# Covering the Helical Face of Ribonuclease P Protein Component 3

## The surface and the starting binder

The surface to be covered is a helical face of ribonuclease P protein component 3 from Methanobrevibacter, greasy in the middle and edged with charge. The protein belongs to the enzyme that trims the leading end of precursor transfer RNAs, and the sequence used here may be only one domain of it. Every structure and binding outcome described below was computed; nothing was measured.

Target sequence: MIFYDLNLKGSNYNNDYNLIKEAYNFGWNYLNLQYSPEEFQNALDYKDKLVEEISTFAVENKPLEINFGLNINSSNVNTVRKTVNRFRNKSDFISVFGGTNEINRVSLENRHVDVLSRPYYKKNDCGLNHVLAKEAFKNQVAIELCFKDILTNFLSYRAKVLANFRDIIALQRKFEFPLIITTGSESIFDIRSPIDISNFFKVLGLNDREIKNGLMEYPKSIVDFNKNRENFLFEGVHIVNKDD

Starting binder, a minibinder: GDDDELLQKIIDALIDFMLDAWQNPDRFDELKAELIAKVKELASEMGDDLAEAVLSAVENFLDNFRRRRRRRAA

The predicted pose of the binder on its target:
């Protein structure tokens, strides 16, 4: 059983190492660390060293794989479009931080965006409607629910996030766009086990299939699609050399 | 309806438990017992099918809950 957390906030080598170690200890197997466009190249420069070091604590029969992805956080629609275009061949994972109607829409209309993160962020509504849910399905842009957003004592805000989670789940049941559940962790103190998250959503009313889809199957689909896209670029050369 | 309101209270209690157990690992058994008592009280006001499903889900949540251990005292 492979649990995917596609949203860990990357920053620097030491922080990223500690996040990976803690998430792995909590039962996550595939970890996507996200970086801003400005930080992405610096992260790539230390990725190989990080992968080597984390192998020292990985257990052979407990999978651990990491990836470095892009997080685009901008209130300017044109900046989002340009940044996606600039990075679509440089990053195998592109997430857009949502929360305004315009950014939510531009993200869901763009097949090169893998994830619209937190479309409900700081909103009284969930950030989606029937039109946008259809776009998410058509373009296979996943909607991300960040578990961290409900882990708060600010009860009015928490109630809004929970209501928005329910509205997004109801839309997903009807329109079947991909939906992922992540920790949204920025520090080791934000990490929760995938089992606790699964069992919480079961109390919230999701069935076993929906929970498996949110923590495993939809994330896997994103990861596999992006691996195949990379293979297609190099497969053109590879196919000429091997399968003639 | 009344069942929706009761379920929301149970969900809030679960979130409070997750926060409190994380902050107070030494109080885990106390916090667990408090959550069970509150969920049973709220579930007793629900329709039978929903109450059974919720109680089963909360029991499963608690049985598998990942605890944050307090560091060993020096």
């Amino acid at each position: 059983m492979i649990f995917y957390d596609l949203n860990l906030k990357g920053s620097n080598y030491n922080n990223d190492y500690n996040l990976i170690k803690e998430a792995y200890n909590f039962g996550w197997n595939y970890l996507n660390l996200q970086y801003s466009p400005e930080e992405f190249q610096n992260a790539l420069d230390y990725k190989d060293k990080l992968v080597e070091e984390i192998s020292t604590f990985a257990v052979e029969n407990k999978p651990l794989e990491i990836n470095f992805g892009l997080n685009i956080n901008s209130s300017n629609v044109n900046t989002v479009r340009k940044t996606v275009n600039r990075f679509r061949n440089k990053s195998d994972f592109i997430s857009v931080f949502g929360g305004t109607n315009e950014i939510n829409r531009v993200s869901l209309e763009n097949r090169h965006v893998d994830v619209l993160s937190r479309p409900y962020y700081k909103k009284n509504d969930c950030g989606l409607n029937h039109v946008l849910a259809k776009e998410a399905f058509k373009n296979q842009v996943a909607i991300e629910l960040c578990f961290k957003d409900i882990l708060t004592n600010f009860l009015s805000y928490r109630a809004k996030v929970l209501a928005n989670f329910r509205d997004i789940i109801a839309l997903q049941r009807k329109f079947e766009f991909p939906l992922i559940i992540t920790t949204g962790s920025e520090s080791i103190f934000d990490i929760r086990s995938p089992i606790d998250i699964s069992n919480f959503f079961k109390v919230l009313g999701l069935n076993d299939r929906e929970i498996k889809n949110g923590l495993m199957e939809y994330p896997k689909s994103i990861v596999d699609f992006n691996k195949n896209r990379e293979n297609f670029l190099f497969e053109g050369v590879h196919i000429v050399n091997k399968d003639d | 309806g009344d069942d929706d309101e009761l379920l929301q209270k149970i969900i809030d209690a679960l979130i409070d438990f997750m926060l409190d157990a994380w902050q107070n690992p030494d109080r885990f058994d106390e916090l667990k017992a408090e959550l069970i008592a509150k969920v049973k009280e709220l579930a007793s006001e629900m329709g039978d099918d929903l109450a059974e499903a919720v109680l089963s889900a909360v029991e499963n949540f608690l049985d598998n809950f990942r605890r944050r251990r307090r560091r060993r005292a020096a």

The target's Phe147, Ile150, Leu162, Phe200, Val203 and Leu204 form the greasy centre. Arg158, Arg166 and Arg192 add positive charge, while Phe26 and Asp196 lie towards the edge. The binder covers this face with helix 1, helix 3 and the loop that follows helix 3.

Each step altered the template, meaning the best design so far. A variant became the new template only if it was predicted to bind better.

## Helix 1, helix 3 and the loop

Step 1 combined L7R, L14I and R68A. Applied to this binder, the set was predicted to be strongly detrimental to binding, so the template stayed. Leu14, in helix 1, had packed against the target's Phe200 and Val203; Ile14 kept only Val203. Arg68, in the loop, had rested on Phe189, and Ala68 reached nothing steadily. Binder Val58 also lost Val203. The thinner packing probably contributed.

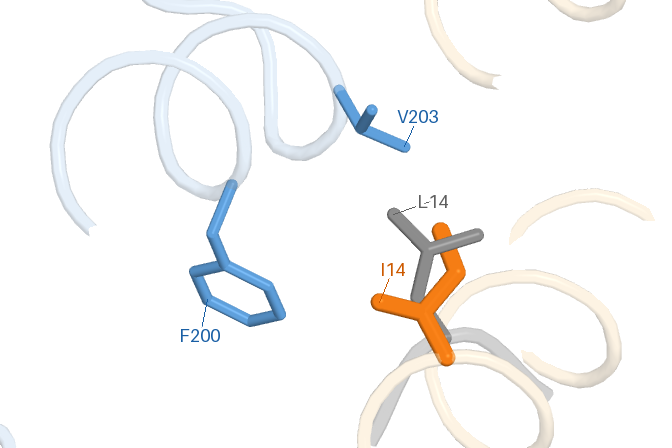
Close-up of L14I with the target's Phe200 and Val203; the old side chain is gray, the new one orange and the target's residues blue. The close-ups each come from a single predicted structure, whose polar contacts are dashed; the description keeps to bonds found in a majority of the models.

Step 2 brought F61S, F65M and R66S together. Summary for the set: a large predicted setback, and it was dropped. In the template, helix 3's Phe61 covered the target's Asn199 and Phe200, and Phe65 lay on Asp196. Arg66 packed on Phe26 and Ser193, its side chain bonding to Asn25's backbone and its own backbone to Asp196. The variant could not be placed reliably, so its contacts are unknown. Serine's small size, leaving Phe61's place poorly filled, is a likely factor.

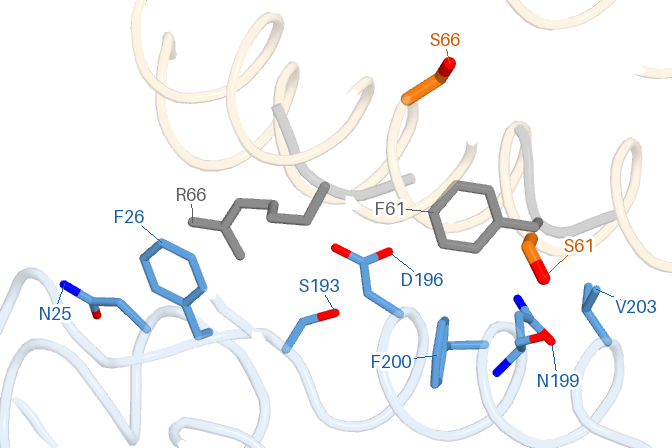
Close-up of F61S and R66S, laid onto the earlier design's pose, with the target's Asn25, Phe26, Ser193, Asp196, Asn199, Phe200 and Val203.

Step 3 paired D12Q and L19G in helix 1 with N60S in helix 3. This variant was likely to bind the target far less avidly than the template, which was kept. Asp12 had formed a salt bridge with the target's Arg158, Leu19 had packed on Leu151 and Thr152, and Asn60 had hydrogen-bonded to Asn199. No trustworthy placement emerged for the replacements. Glycine has no side chain to pack with, which may be part of the cause.

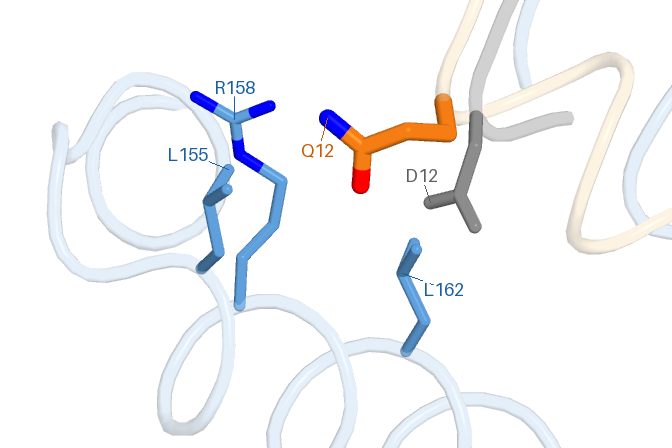
Close-up of D12Q with the target's Leu155, Arg158 and Leu162.

## Helix 1 on the greasy centre

Step 4 joined Q8T and I15A. For binding to the target, the pair was predicted to be harmful, and neither mutation was carried forward. Gln8 had hydrogen-bonded to the target's Arg166, which Thr8 only grazed. Ile15 had packed against Ile150, Arg158, Leu162 and Phe200; Ala15 held on to Arg158 alone. Binder Met18 gained Arg192. Alanine was probably too small to fill the space Ile15 had occupied.

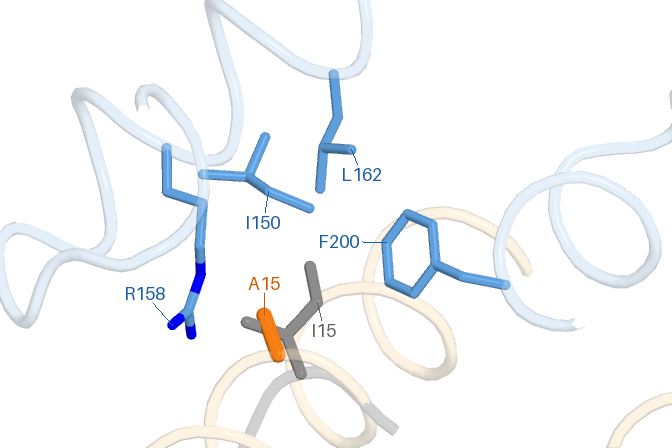
Close-up of I15A with the target's Ile150, Arg158, Leu162 and Phe200.

Step 5 grouped L7K, I11Y and F65M. Think of this set as a severe predicted downgrade to binding; the template did not change. Ile11 had packed on the target's Leu162, Phe200 and Leu204, Phe65 on Asp196, and Leu7 had made slight contact with Val203. The model gave no dependable position for the new side chains. Tyrosine's bulk and hydroxyl may have suited the greasy site at position 11 poorly.

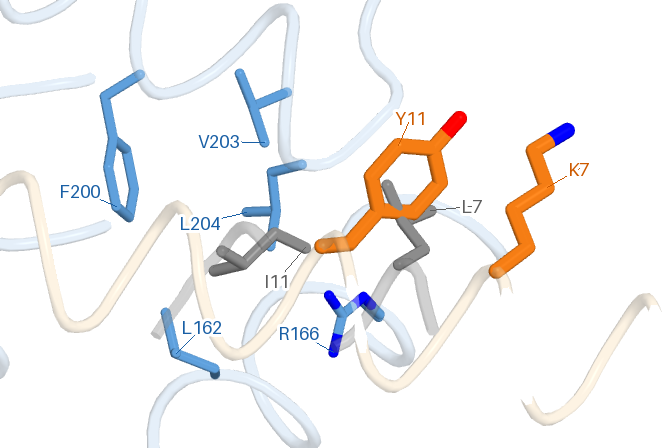
Close-up of I11Y and L7K with the target's Leu162, Arg166, Phe200, Val203 and Leu204.

Step 6 put D16E, A57W and R66V into one variant. Modeling suggested that it greatly loosens binding versus the template, so all three were discarded. Asp16 had been salt-bridged to the target's Arg158, Ala57 had packed on Lys202 and Val203, and Arg66 had held Asn25, Phe26, Ser193 and Asp196. How the variant would sit remained unclear. Valine's side chain cannot hydrogen-bond, so the link to Asn25's backbone was presumably lost.

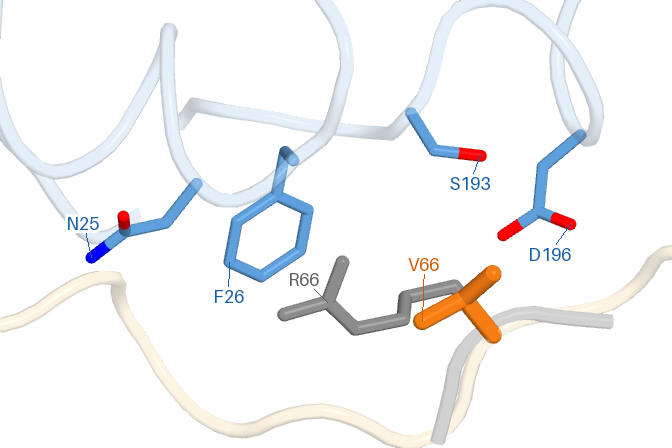
Close-up of R66V, laid onto the earlier design's pose, with the target's Asn25, Phe26, Ser193 and Asp196.

Step 7 tested I11Q, D12Y and M18L, all in helix 1. Applied to this binder, they were predicted to be highly detrimental to binding, and the template stood. They replaced Ile11's packing on the target's Leu162, Phe200 and Leu204, Asp12's salt bridge with Arg158, and Met18's packing on Phe147 and Phe200. The new contacts could not be resolved. Polar glutamine was probably a poor match for the greasy surface facing position 11.

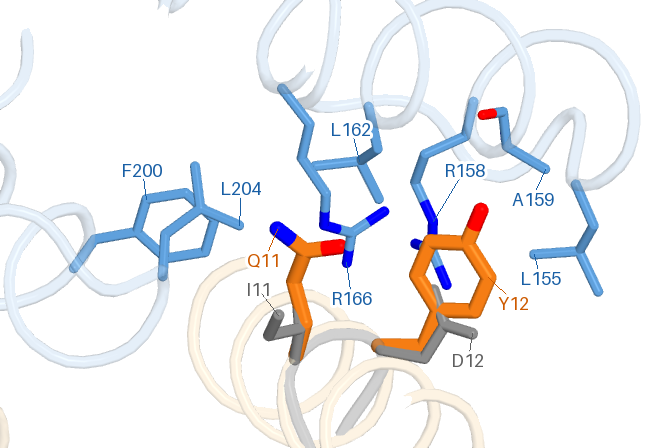
Close-up of I11Q and D12Y, laid onto the earlier design's pose, with the target's Leu155, Arg158, Ala159, Leu162, Arg166, Phe200 and Leu204.

## The helix 3 edge and its loop

Step 8 mutated F61N, N64Y and F65D. Summary for the trio: a large setback, as predicted, with nothing carried forward. Phe61 had covered the target's Asn199 and Phe200, Phe65 had packed on Asp196, and Asn64 had made only light contact nearby. The variant's own pose was too uncertain to read. Asp65 would bring negative charge towards the target's Asp196, a plausible source of repulsion.

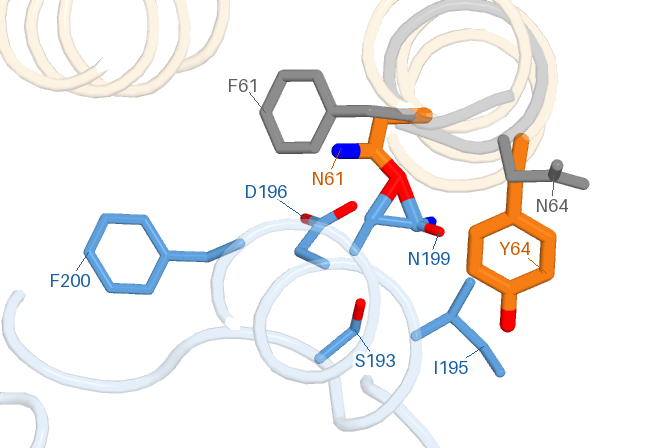
Close-up of F61N and N64Y with the target's Ser193, Ile195, Asp196, Asn199 and Phe200.

Step 9 united D12S, I15A and R66L. The variant was likely to bind the target less avidly than the template, which was retained. Ser12 replaced the salt bridge to the target's Arg158 with hydrogen bonds from its backbone and side chain. Ala15 kept Arg158 but lost Ile150, Leu162 and Phe200. Leu66 lost the bond to Asn25's backbone, keeping Phe26, Ser193 and the backbone bond to Asp196. Binder Asp4 gained a salt bridge with Arg166, and Met18 gained Arg192. The reduced greasy packing at position 15 may have outweighed these gains.

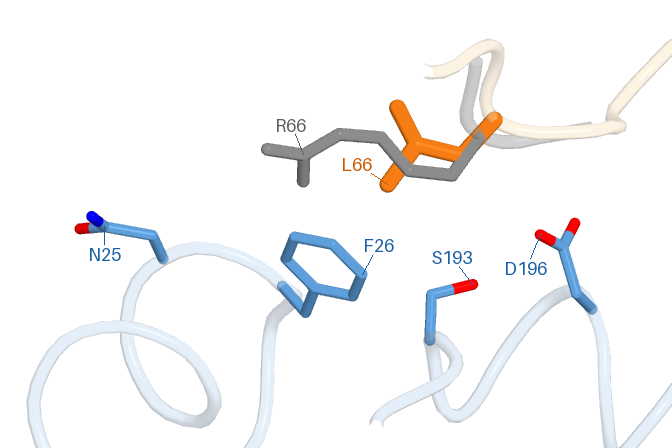
Close-up of R66L with the target's Asn25, Phe26, Ser193 and Asp196.

Step 10 installed I15R, F61I and R66Q. For binding to the target, the combination was predicted to be very harmful, and the template was unchanged. It replaced Ile15's packing on the target's Ile150, Arg158, Leu162 and Phe200, Phe61's on Asn199 and Phe200, and Arg66's loop contacts. What the new residues touched could not be established. Arg15 would probably place positive charge near Arg158, an unfavorable pairing.

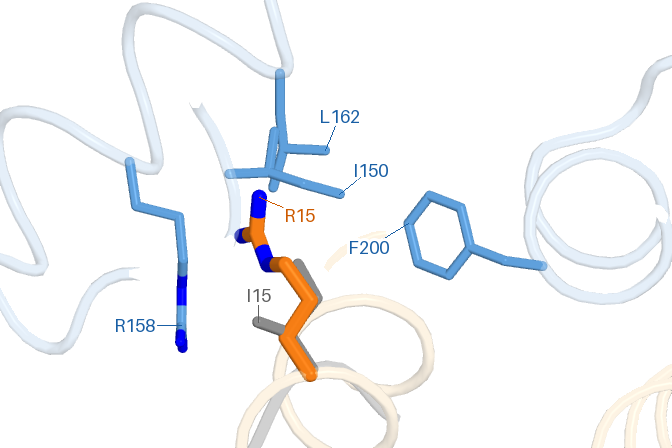
Close-up of I15R, laid onto the earlier design's pose, with the target's Ile150, Arg158, Leu162 and Phe200.

## Helix 1 beside Arg158 and Leu162

Step 11 made Q8T and I11L. Think of the pair as a predicted upgrade to binding; both were carried forward in a new template. Gln8 gave up its hydrogen bond to the target's Arg166, while Thr8 packed on Ala159. Leu11 kept Leu162, Phe200 and Leu204 and added Val203. Binder Asp12 also gained packing and a backbone hydrogen bond to Arg158. Ile15 exchanged Leu162 for Leu151, Met18 lost Phe200, and Leu19 lost Thr152. Leu11's broader greasy contact may have helped, but the two mutations were not separated.

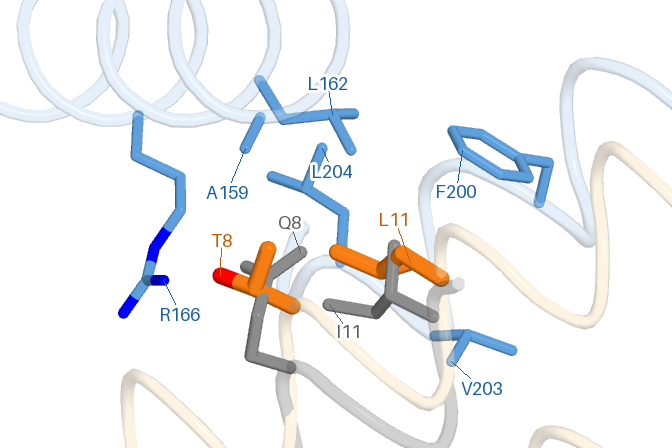
Close-up of I11L and Q8T with the target's Ala159, Leu162, Arg166, Phe200, Val203 and Leu204.

Step 12 introduced D4Y, L7Y and I15W. Modeling suggested much looser binding to the target than the template's, so the set was rejected. Ile15 now packed on the target's Ile150, Leu151, Arg158 and Phe200; Asp4 and Leu7 made only marginal contacts, including with Arg166. The aromatic replacements had no well-defined placement. Tryptophan may simply have been too large for position 15.

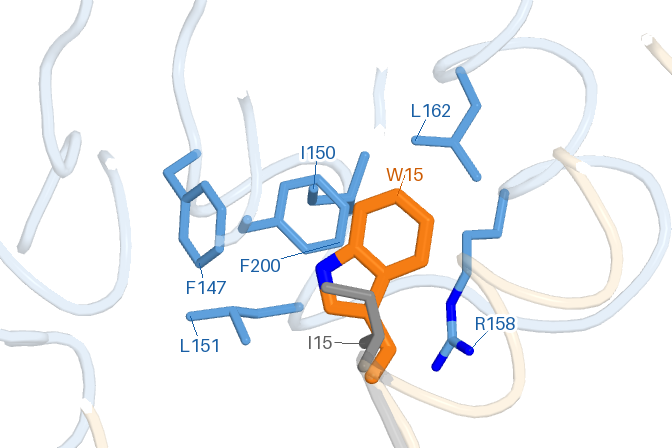
Close-up of I15W, laid onto the earlier design's pose, with the target's Phe147, Ile150, Leu151, Arg158, Leu162 and Phe200.

Step 13 comprised D12Y and N64R. Applied to this binder, the pair was predicted to be severely detrimental to binding, and the template remained. Tyr12 lost the salt bridge and backbone hydrogen bond to the target's Arg158, packing instead on Arg158, Ala159 and Leu162. Arg64 packed on Ile195. Meanwhile, binder Thr8 lost Ala159, Leu11 lost Leu162 and Ile15 lost Leu151. The bulky tyrosine possibly crowded its neighbors.

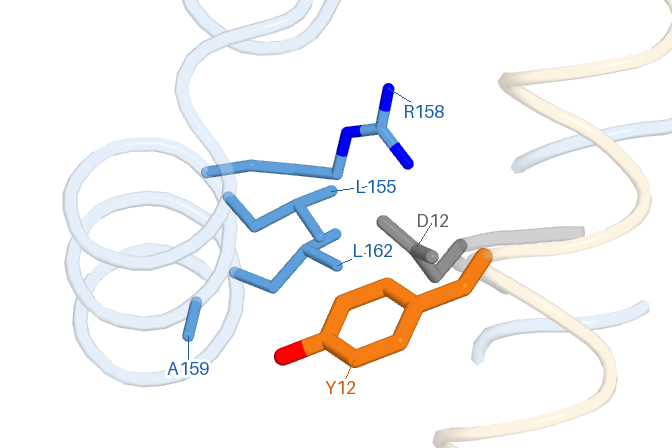
Close-up of D12Y with the target's Leu155, Arg158, Ala159 and Leu162.

## Both helices around Phe200 and Arg158

Step 14 merged D4M, N60M and F61V. Summary for this set: a large predicted setback, leaving the template in place. Met4 still only brushed the target's Arg166. Met60 exchanged a hydrogen bond to Asn199 for packing on Lys202, and Val61 kept Asn199 but lost Phe200. Binder Leu11 lost Leu162, and Asp12 lost its packing and backbone bond to Arg158. Ile15 gained Leu162 and Trp22 gained Arg192. Valine, smaller than phenylalanine and not aromatic, probably covered Phe200 too poorly.

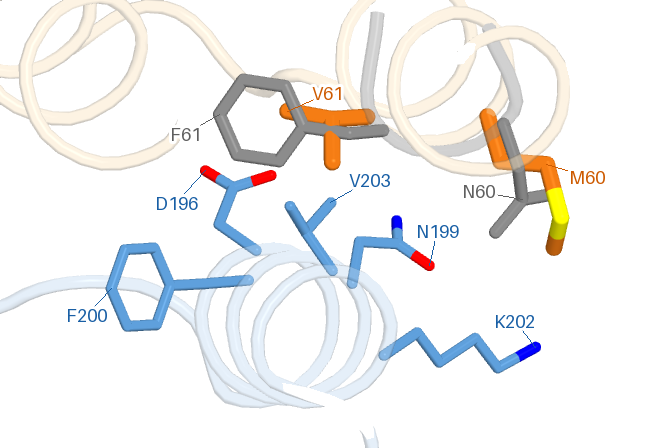
Close-up of F61V and N60M with the target's Asp196, Asn199, Phe200, Lys202 and Val203.

Step 15 applied L11F, F61L and F65Y. The variant was likely to bind the target far less avidly than the template, and none of it was kept. Leu11 had packed on the target's Leu162, Phe200, Val203 and Leu204, Phe61 on Asn199 and Phe200, and Phe65 on Asp196. The replacements' contacts could not be assigned with confidence. Phe11's extra bulk may have fitted badly where leucine had sat.

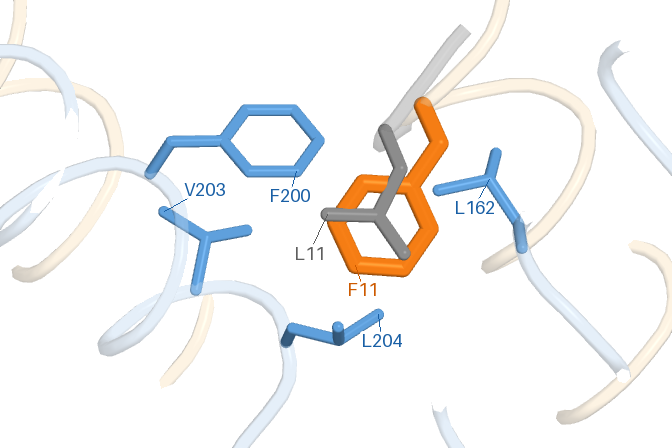
Close-up of L11F with the target's Leu162, Phe200, Val203 and Leu204.

Step 16 assembled D12S, W22D and A57N. For binding to the target, the set was predicted to be beneficial, and all three mutations entered the template. Ser12 gave up Asp12's salt bridge and packing but hydrogen-bonded to the target's Arg158 through both backbone and side chain. Asp22 exchanged Trp22's packing on Phe26 for a salt bridge with Arg192. Asn57's side chain bonded to Lys202's backbone, and the residue packed on Lys202 and Val203. Elsewhere in the binder, Asp4 gained a backbone bond to Arg166, Leu7 packing on Val203, and Arg68 a salt bridge with Glu22. The opposite charges of Asp22 and Arg192 offer one plausible reason, though no mutation was tested alone.

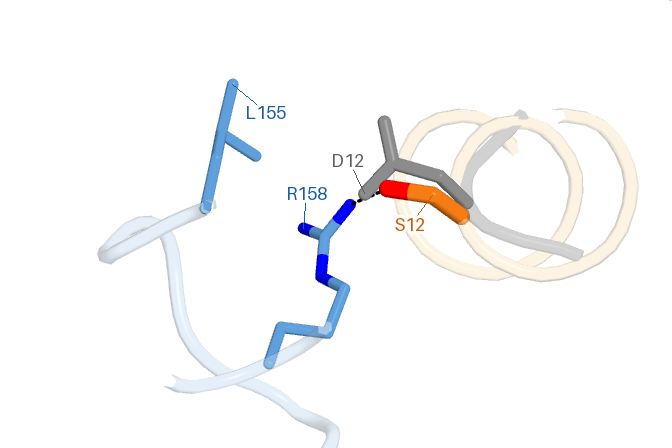
Close-up of D12S with the target's Leu155 and Arg158.

## The resulting complex

The best design was the template left by step 16, carrying Q8T, I11L, D12S, W22D and A57N. It was predicted to bind better than the starting binder, with a confidently modeled interface.

Final binder: GDDDELLTKILSALIDFMLDADQNPDRFDELKAELIAKVKELASEMGDDLAEAVLSNVENFLDNFRRRRRRRAA

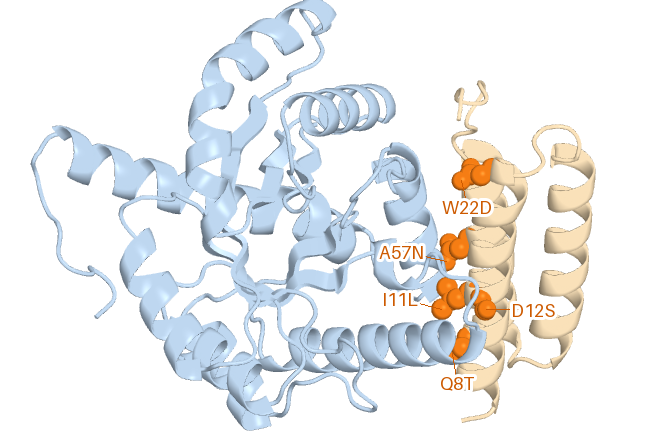
The whole final complex, with the target pale blue, the binder pale orange and the side chains that differ from the start as orange spheres.

## What this target wants from a binder

The predictions favored a greasy strip along helix 1. Leucine at position 11 suited the surface formed by the target's Leu162, Phe200, Val203 and Leu204; tyrosine, glutamine and phenylalanine appeared only in losing sets. Position 15 favored isoleucine over alanine, arginine or tryptophan. Leucine at 7 and 14 and methionine at 18 completed the strip, although their replacements were never tested alone.

Around that strip, the target's arginines favored acidic or small polar partners. Asp16 paired with Arg158 and Asp22 with Arg192. Serine at 12 appeared in both a losing and a winning set, so it looks compatible rather than proven helpful; tyrosine and glutamine there only lost. Threonine at 8 had a similarly mixed record.

On helix 3, the predictions favored Asn57 at Lys202, Asn60 at Asn199 and an aromatic Phe61 over Phe200. In the loop, they favored Phe65 beside Asp196 and a long, basic Arg66 reaching Asn25. Every replacement tried at 60, 61, 65 or 66 belonged to a losing set, so the individual costs remain unknown. Arg68 reached Glu22 but also lay near the target's Arg192, an unresolved like-charge contact.

The main things to avoid are undersized or oversized residues at 15, polar or bulky ones at 11, added positive charge near the target's arginines, and negative charge beside Asp196.